Student: The target is 60S ribosomal protein L22-A from Hanseniaspora, and the binder is a 65-residue minibinder.
Target sequence: MAPISARKQKITKTFFIDVSSPVENEIIDSADYVKFLVENIKVEGLKGNLGKAVSVKEENNVVTVVSTVKLSGKYLKYLTKKYLKRASLKEWIRFSSASKVNSYKLSFYQSEQDDVEEEIEEIDVE
Starting binder, our first working design: EDDYEYYKYLIEQLKEDVESIEDLEDLAEFILDIDEDDDDEDEEMVEYLKEMFLEFLEEFLRRNQ

Predicted complex (target, then binder):
């Protein structure tokens, strides 16, 4: 018998994923990320089965996931890491919690790898 | 309660999507992230999920040998 998520619960959760950083740097296409989520979130054990239960939209580089079935932020993290890995970006982009509940963001590890390299700007000899 | 059944069922479903060692690594990371939640609520749940994963890993490796 498959688990029935709601016995009469009409709970709607809304998740926000800010993808502005990688999108503005032209490393991620937000529409492609939304498509990945739509195709990979499982509802009732099936991929591509969102129907009315889960909605994924993007506006202003914020991906909004609205769910009337049980869905966790850790599951969204799992899927996002999987997406990033297939795009060869997992070592460059971090999925982390933002300040609000059920809010997350994609940010670069690059600030940690961005050493201050002294430019060898040539020193003019007079 | 609900989290226990949720993750248990979800991981059973995700096992169906595993086709490579890379997919196994993704699943292992997921389980470790659940453990990191540190809610203190269910060490038995997390131990069960880890044991389930290890059994699956052994079967997967055996099949692909």
Every structure and every outcome we discuss is computed; none has been measured. The first mutant is Y7F with E16V. Both residues are on the binder's helix 1: Y7 hydrogen-bonds to the target's S72 and rests against it, while E16 only grazes K42. With both swaps in, would the complex be more or less stable?

Tutor: Less stable, by prediction, so the working design stays. F7 has no steady contact with the target. V16 does settle against K42 and G45, with a backbone hydrogen bond to K42, but the binder shifts, and D3 loses its salt bridge with K70. A likely factor is that phenylalanine has no hydroxyl to bond with S72, though the two swaps aren't separated.

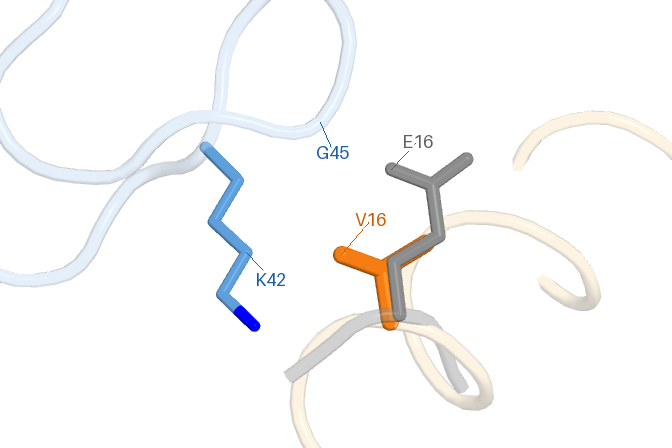
Close-up of E16V, with the old side chain in gray, the new one in orange, and the target's K42 and G45 in blue. Dashes in these pictures mark polar contacts in a single prediction; a bond that most other predictions lack is treated as absent in the text.

Student: Next is Y9L with D17I, both on helix 1. Y9 has no steady contact, and D17 forms salt bridges with the target's K42 and K47. Would this mutant beat the working design?

Tutor: Probably not; it is predicted to fall short, and nothing carries forward. I17 now lies against K42, Y75 and Y78, and L9 against K70. The binder moves again, and the D3 salt bridge with K70 goes. My inference is that isoleucine, having no charge, can't replace aspartate's pairing with two lysines.

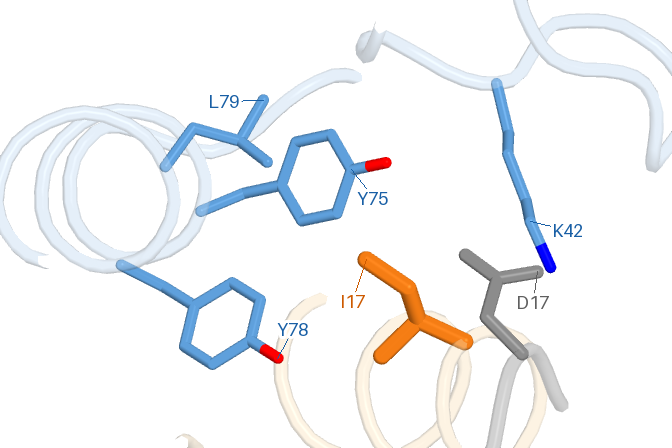
Close-up of D17I, with the target's K42, Y75, Y78 and L79.

Student: Then Y9N with L10F. Y9 still touches nothing steadily, and L10, its neighbor on helix 1, sits on the target's Y75. What's the binding verdict?

Tutor: Unfavorable: weaker binding is predicted, so we keep the working design. F10 covers both K74 and Y75, and N9 reaches K70. But Y6 leaves K70 and L71 for K74, and D3 loses K70. Perhaps the bulkier ring at 10 doesn't fit without moving the helix. More contact at one position doesn't guarantee a better whole.

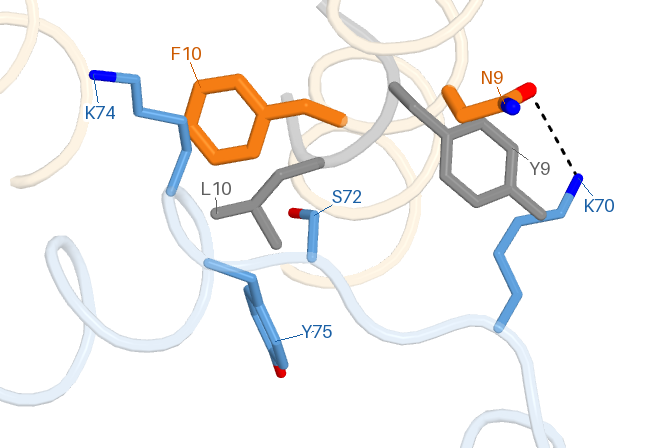
Close-up of L10F and Y9N, with the target's K70, S72, K74 and Y75.

Student: Now a triple mutant: L10I, E16R and E22L. L10 sits on Y75 and E16 grazes K42. E22, at the start of helix 2, rests on K85 and makes a backbone hydrogen bond to it. More or less stable?

Tutor: Much less stable, according to the prediction, and the mutant is dropped. The model doesn't settle on a trustworthy placement, so there are no new contacts to interpret. Charge is a plausible reason: two acids disappear beside a lysine-rich surface, and one becomes a positive arginine. The L10I swap could also contribute.

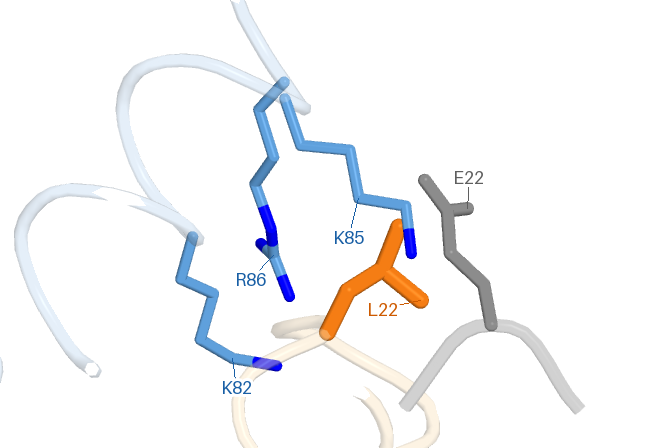
Close-up of E22L, with the target's K82, K85 and R86.

Student: What about Y9M with E25R? Y9 has no steady contact, and E25, on helix 2, just grazes K85. Would it beat the working design?

Tutor: Probably not; the two are predicted to be about even, so the working design stays. Neither M9 nor R25 holds a steady contact. E22, however, gains a salt bridge with K85, which may offset the acid lost at 25.

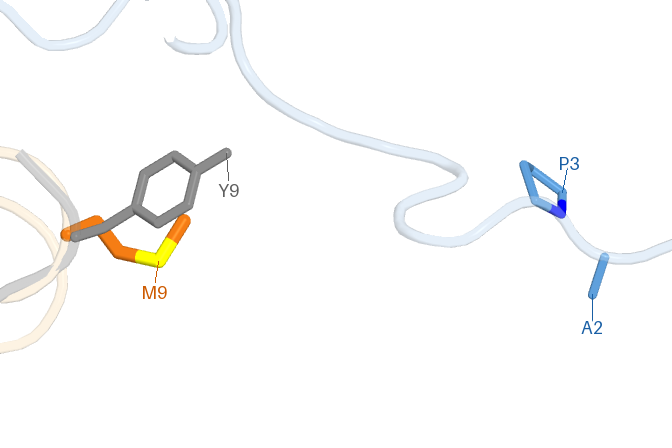
Close-up of Y9M, with the target's A2 and P3.

Student: Y9R with Q13E, then. Y9 is still without a steady contact. Q13, on helix 1, lies against K42 and G45, and its backbone hydrogen-bonds to K42. What's the verdict?

Tutor: Favorable: stronger binding is predicted, and this mutant becomes the working design. E13 keeps the backbone bond to K42 and still rests on G45. R9 touches nothing steadily, while D33 on helix 2 now leans on K77. A negative charge at 13 probably suits the nearby lysine, although the model shows no salt bridge there, and R9's share is unknown.

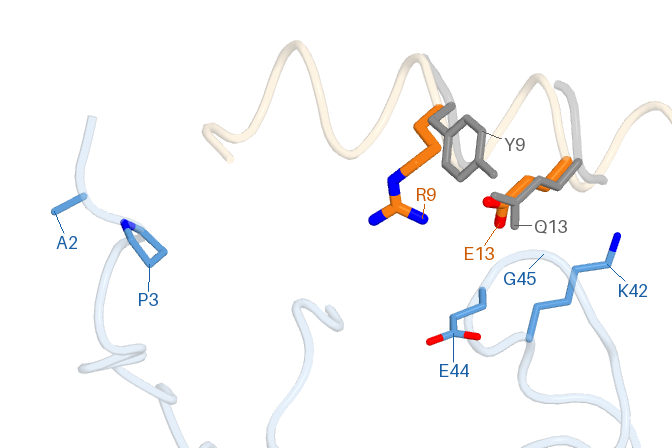
Close-up of Q13E and Y9R, with the target's A2, P3, K42, E44 and G45.

Student: From that design, take L10F, L14K and E25V. L10 sits on Y75, and L14, one turn along helix 1, on K42, Y75 and Y78. E25 now has a salt bridge with K85. More or less stable?

Tutor: Far less stable, the prediction says, and the working design is unchanged. No reliable placement emerges, so the new contacts can't be read. L14K is an obvious suspect, since it puts a positive charge where a greasy side chain met two tyrosines and a lysine. Still, the other two swaps came with it.

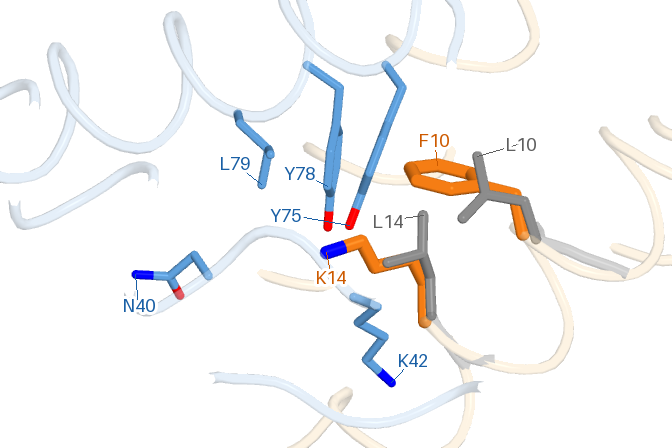
Close-up of L14K and L10F, with the target's N40, K42, Y75, Y78 and L79.

Student: Now D2Q with E29R. D2, in the loop before helix 1, grazes K70. E29, on helix 2, rests on K81 and forms salt bridges with K81 and K90. Does this one beat the working design?

Tutor: Probably not; it is expected to fall short, so it isn't kept. Neither Q2 nor R29 has a steady contact. Arginine carries the same charge as K81 and K90, so it likely repels the lysines that glutamate held.

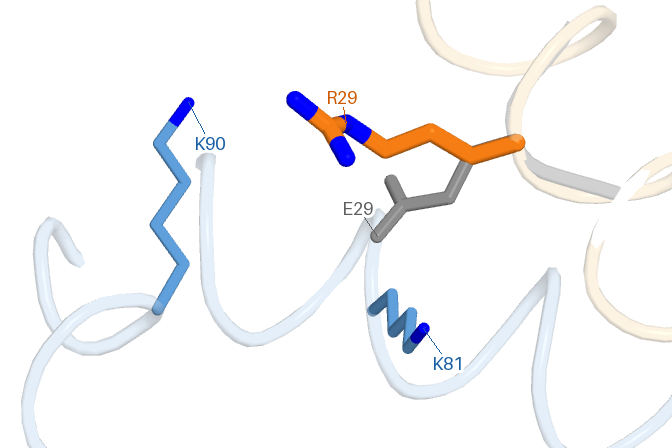
Close-up of E29R, with the target's K81 and K90.

Student: E29R returns, this time with D26E. D26 is also on helix 2, with salt bridges to K82 and K85, and E29 has the same contacts as before. The verdict?

Tutor: Unfavorable: weaker binding is predicted again, and the working design holds. E26 keeps K82, trades K85 for K90, and lies against Y78. R29 again finds no steady partner, while L14 comes off K42 and D33 off K77. Like charges at 29 remain the simplest explanation, but D26E might matter too.

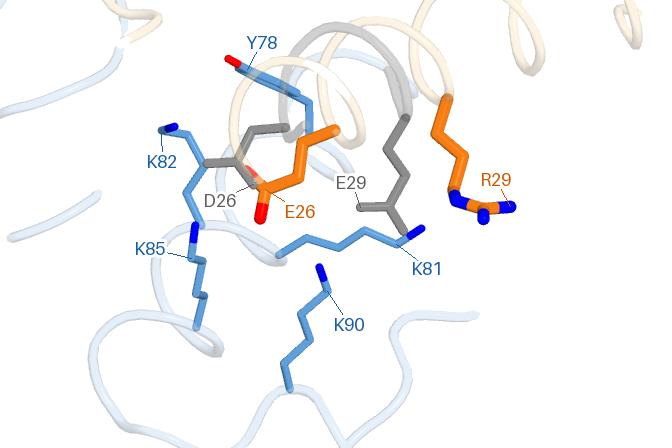
Close-up of D26E and E29R, with the target's Y78, K81, K82, K85 and K90.

Student: Next, Y6T, E29K and F30M. Y6, on helix 1, lies over K70, L71 and S72 and hydrogen-bonds to the backbone of S72. E29 holds K81 and K90. F30, beside it, covers K74, Y75 and Y78. More or less stable?

Tutor: Far less stable, as modelled, so it goes no further. The model finds no dependable placement. The mutant loses two aromatic rings and puts a positive charge at 29, facing lysines. Any of these could hurt, and the result doesn't divide the blame.

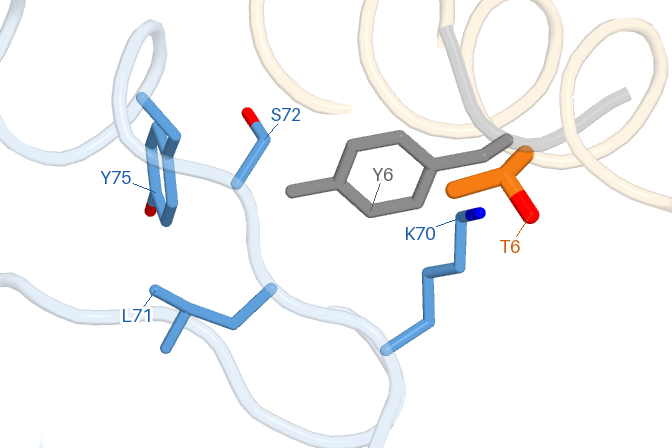
Close-up of Y6T, with the target's K70, L71, S72 and Y75.

Student: Y7H, E16N and E29D together. Y7 bonds to S72 and rests on it, E16 grazes K42, and E29 pairs with K81 and K90. Would this mutant win?

Tutor: Probably not; it is predicted to fall short, and the working design stays. H7 keeps the hydrogen bond to S72 but no longer rests on it, and N16 has no steady contact. D29 still pairs with K81 but loses K90, perhaps because aspartate's side chain is shorter.

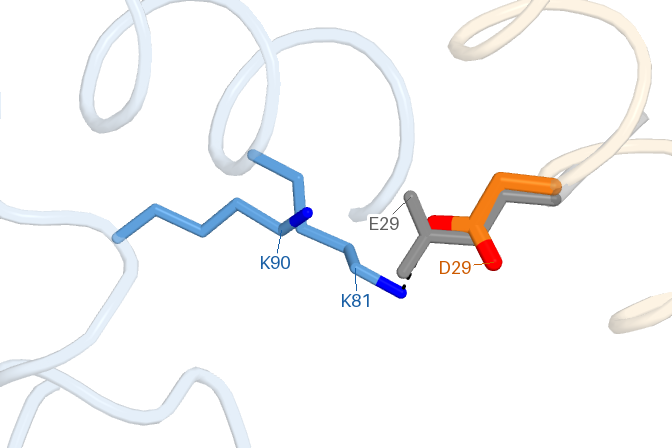
Close-up of E29D, with the target's K81 and K90.

Student: Three on helix 2: D23Q, L27M and F30W. D23 has a salt bridge with K82, L27 only brushes Y78, and F30 covers K74, Y75 and Y78. What's the verdict?

Tutor: Unfavorable: much weaker binding is predicted, and nothing is carried forward. Again there is no placement to trust. Glutamine gives up the charge that paired with K82, and tryptophan is bulkier than phenylalanine. Either could contribute, but no mutant tests them apart.

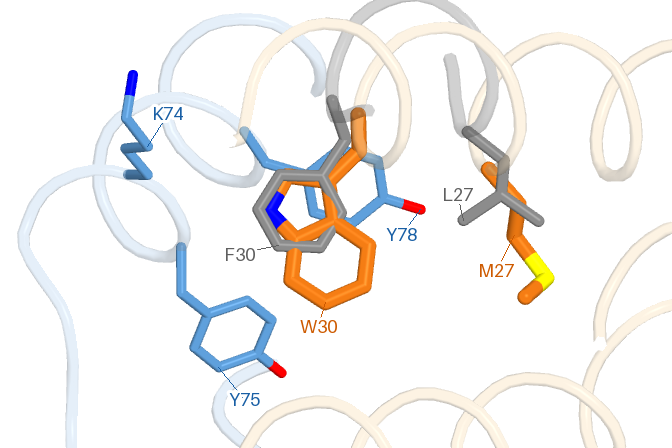
Close-up of F30W and L27M, with the target's K74, Y75 and Y78.

Student: Y6L with E25D. Y6 has its place over K70, L71 and S72 plus the bond to S72's backbone, and E25 has its salt bridge with K85. More or less stable?

Tutor: Far less stable, by prediction, and the working design is kept. L6 touches only K74, the binder shifts, Y7 trades S72 for K74, and D3 loses K70. D25 keeps its salt bridge with K85, so suspicion leans toward Y6L: leucine has no hydroxyl to bond with S72's backbone. That isn't proof, as the swaps came together.

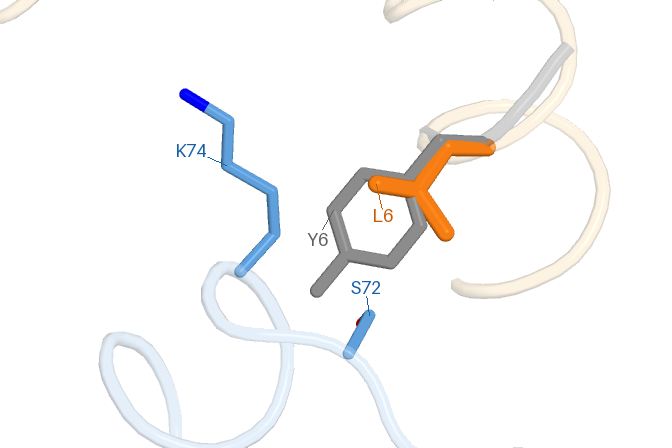
Close-up of Y6L, with the target's S72 and K74.

Student: Now two residues away from the interface: D38S, in the loop after helix 2, and M45E, on helix 3. Neither old residue has a steady contact. Would the mutant beat the working design?

Tutor: Most likely, yes, so it becomes the working design. S38 and E45 don't touch the target steadily either. Elsewhere, D17 now rests on K47 and I34 on K74, yet Y7 loses S72 and F30 loses Y75. These mixed contacts don't explain the predicted gain.

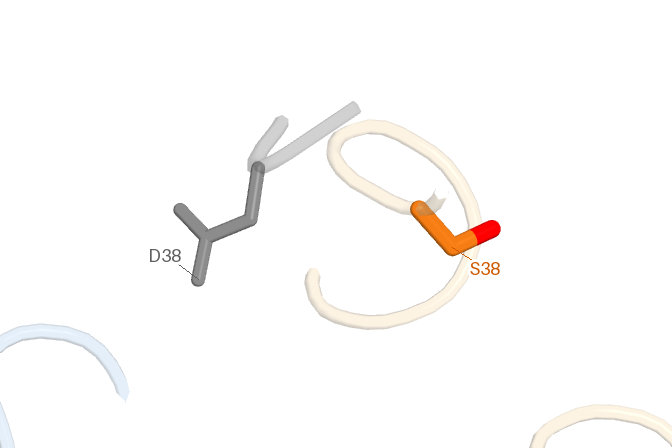
Close-up of D38S, with no target residue near enough to be drawn.

Student: Building on that, D3Y, F30L and E55R. D3, on helix 1, has a salt bridge with K70. F30 rests on K74 and Y78, and E55, on helix 3, touches nothing steadily. The verdict?

Tutor: Favorable: stronger binding is predicted, and this is now the working design. Y3 merely skims K74, and R55 has no steady contact. L30 still covers K74 and Y78, so a smaller greasy side chain seems to serve there. Y7 regains its hydrogen bond to S72, although E25 loses K85 and D33 loses K81. Which swap helps is unresolved.

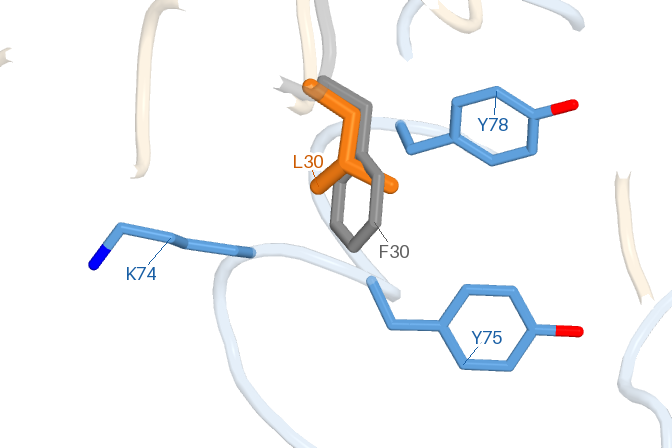
Close-up of F30L, with the target's K74, Y75 and Y78.

Student: From there, L14A, E29D and I34V. L14 sits on Y75 and Y78, E29 pairs with K81 and K90, and I34, on helix 2, rests on K74. More or less stable?

Tutor: Far less stable, the model predicts, and the working design stands. It gives no reliable placement. All three side chains get shorter or smaller, and alanine in particular has little to offer two tyrosines, but the effects can't be separated.

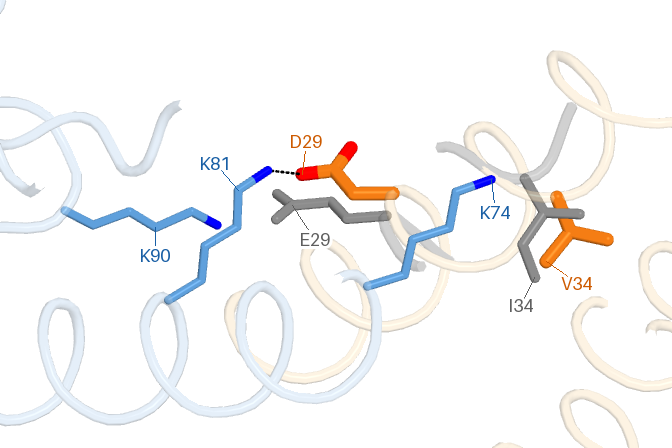
Close-up of E29D and I34V, with the target's K74, K81 and K90.

Student: And L14I with D33E? L14 sits on Y75 and Y78. D33, on helix 2, rests on K74 and K77 and has a salt bridge with K77. Both swaps look mild. Would this mutant win?

Tutor: Probably not; it is predicted to fall far short, so it is rejected. I14 and E33 keep the very same partners. Nearby, D26 exchanges K82 for K90, and E29 loses K90. Those changes seem too small to explain so large a drop.

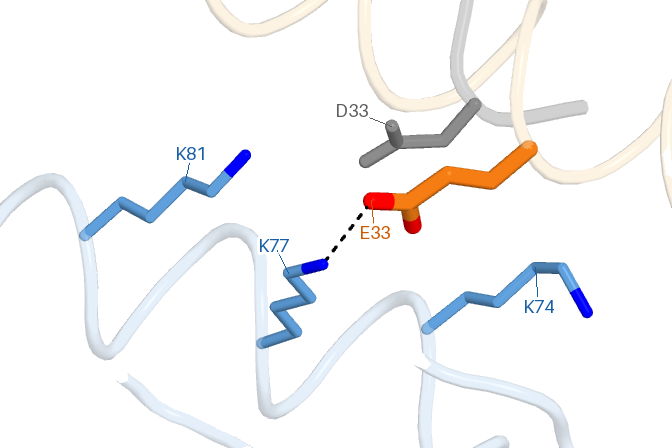
Close-up of D33E, with the target's K74, K77 and K81.

Student: So which design ends up best?

Tutor: The one that took in D3Y, F30L and E55R, on top of Y9R, Q13E, D38S and M45E. It is predicted to bind far better than the start.
Final binder: EDYYEYYKRLIEELKEDVESIEDLEDLAELILDIDEDSDDEDEEEVEYLKEMFLRFLEEFLRRNQ

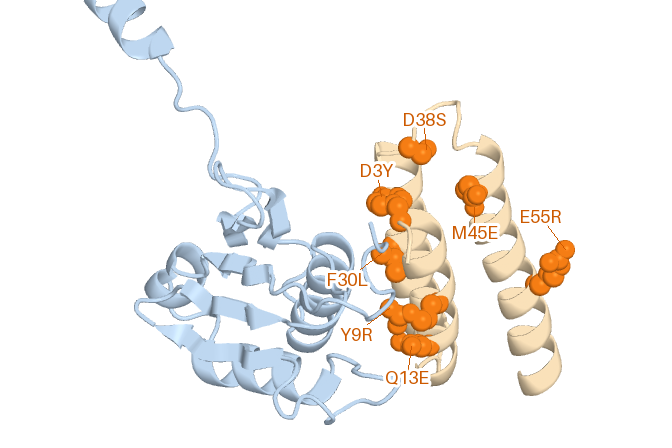
The whole final complex, with the target in pale blue, the binder in pale orange, and the side chains that differ from the start as orange spheres.

Student: What does this target want from a binder?

Tutor: The predictions favor two binder helices that set acids against its many lysines and greasy or aromatic side chains against its tyrosines.

On helix 1, keep Y6 over K70, L71 and S72; both mutants that replace it fare far worse. Keep leucine at 10 and 14, against Y75 and Y78. Every replacement tried at either position, even isoleucine, sits in a losing mutant. D17 should stay acidic for K42 and K47, and glutamate at 13 appears in the best design. Y7 is less clear: both replacements lose, yet one improved design lacks its contact with S72.

On helix 2, D23, D26, E29, D33 and D37 face the lysines from K74 to K90. Glutamate looks best at 29, where arginine, lysine and aspartate all appear only in losing mutants. Position 30 wants something greasy: leucine works in the best design, while methionine and tryptophan appear in mutants that fare far worse.

Avoid positive charge facing the lysines, especially at 29, and be wary of small-looking changes at 14 and 33. Not every acid is essential, though: the best design does without D3, and E25R comes out about even alongside Y9M. Most swaps came in groups, so treat these as leanings, not rules.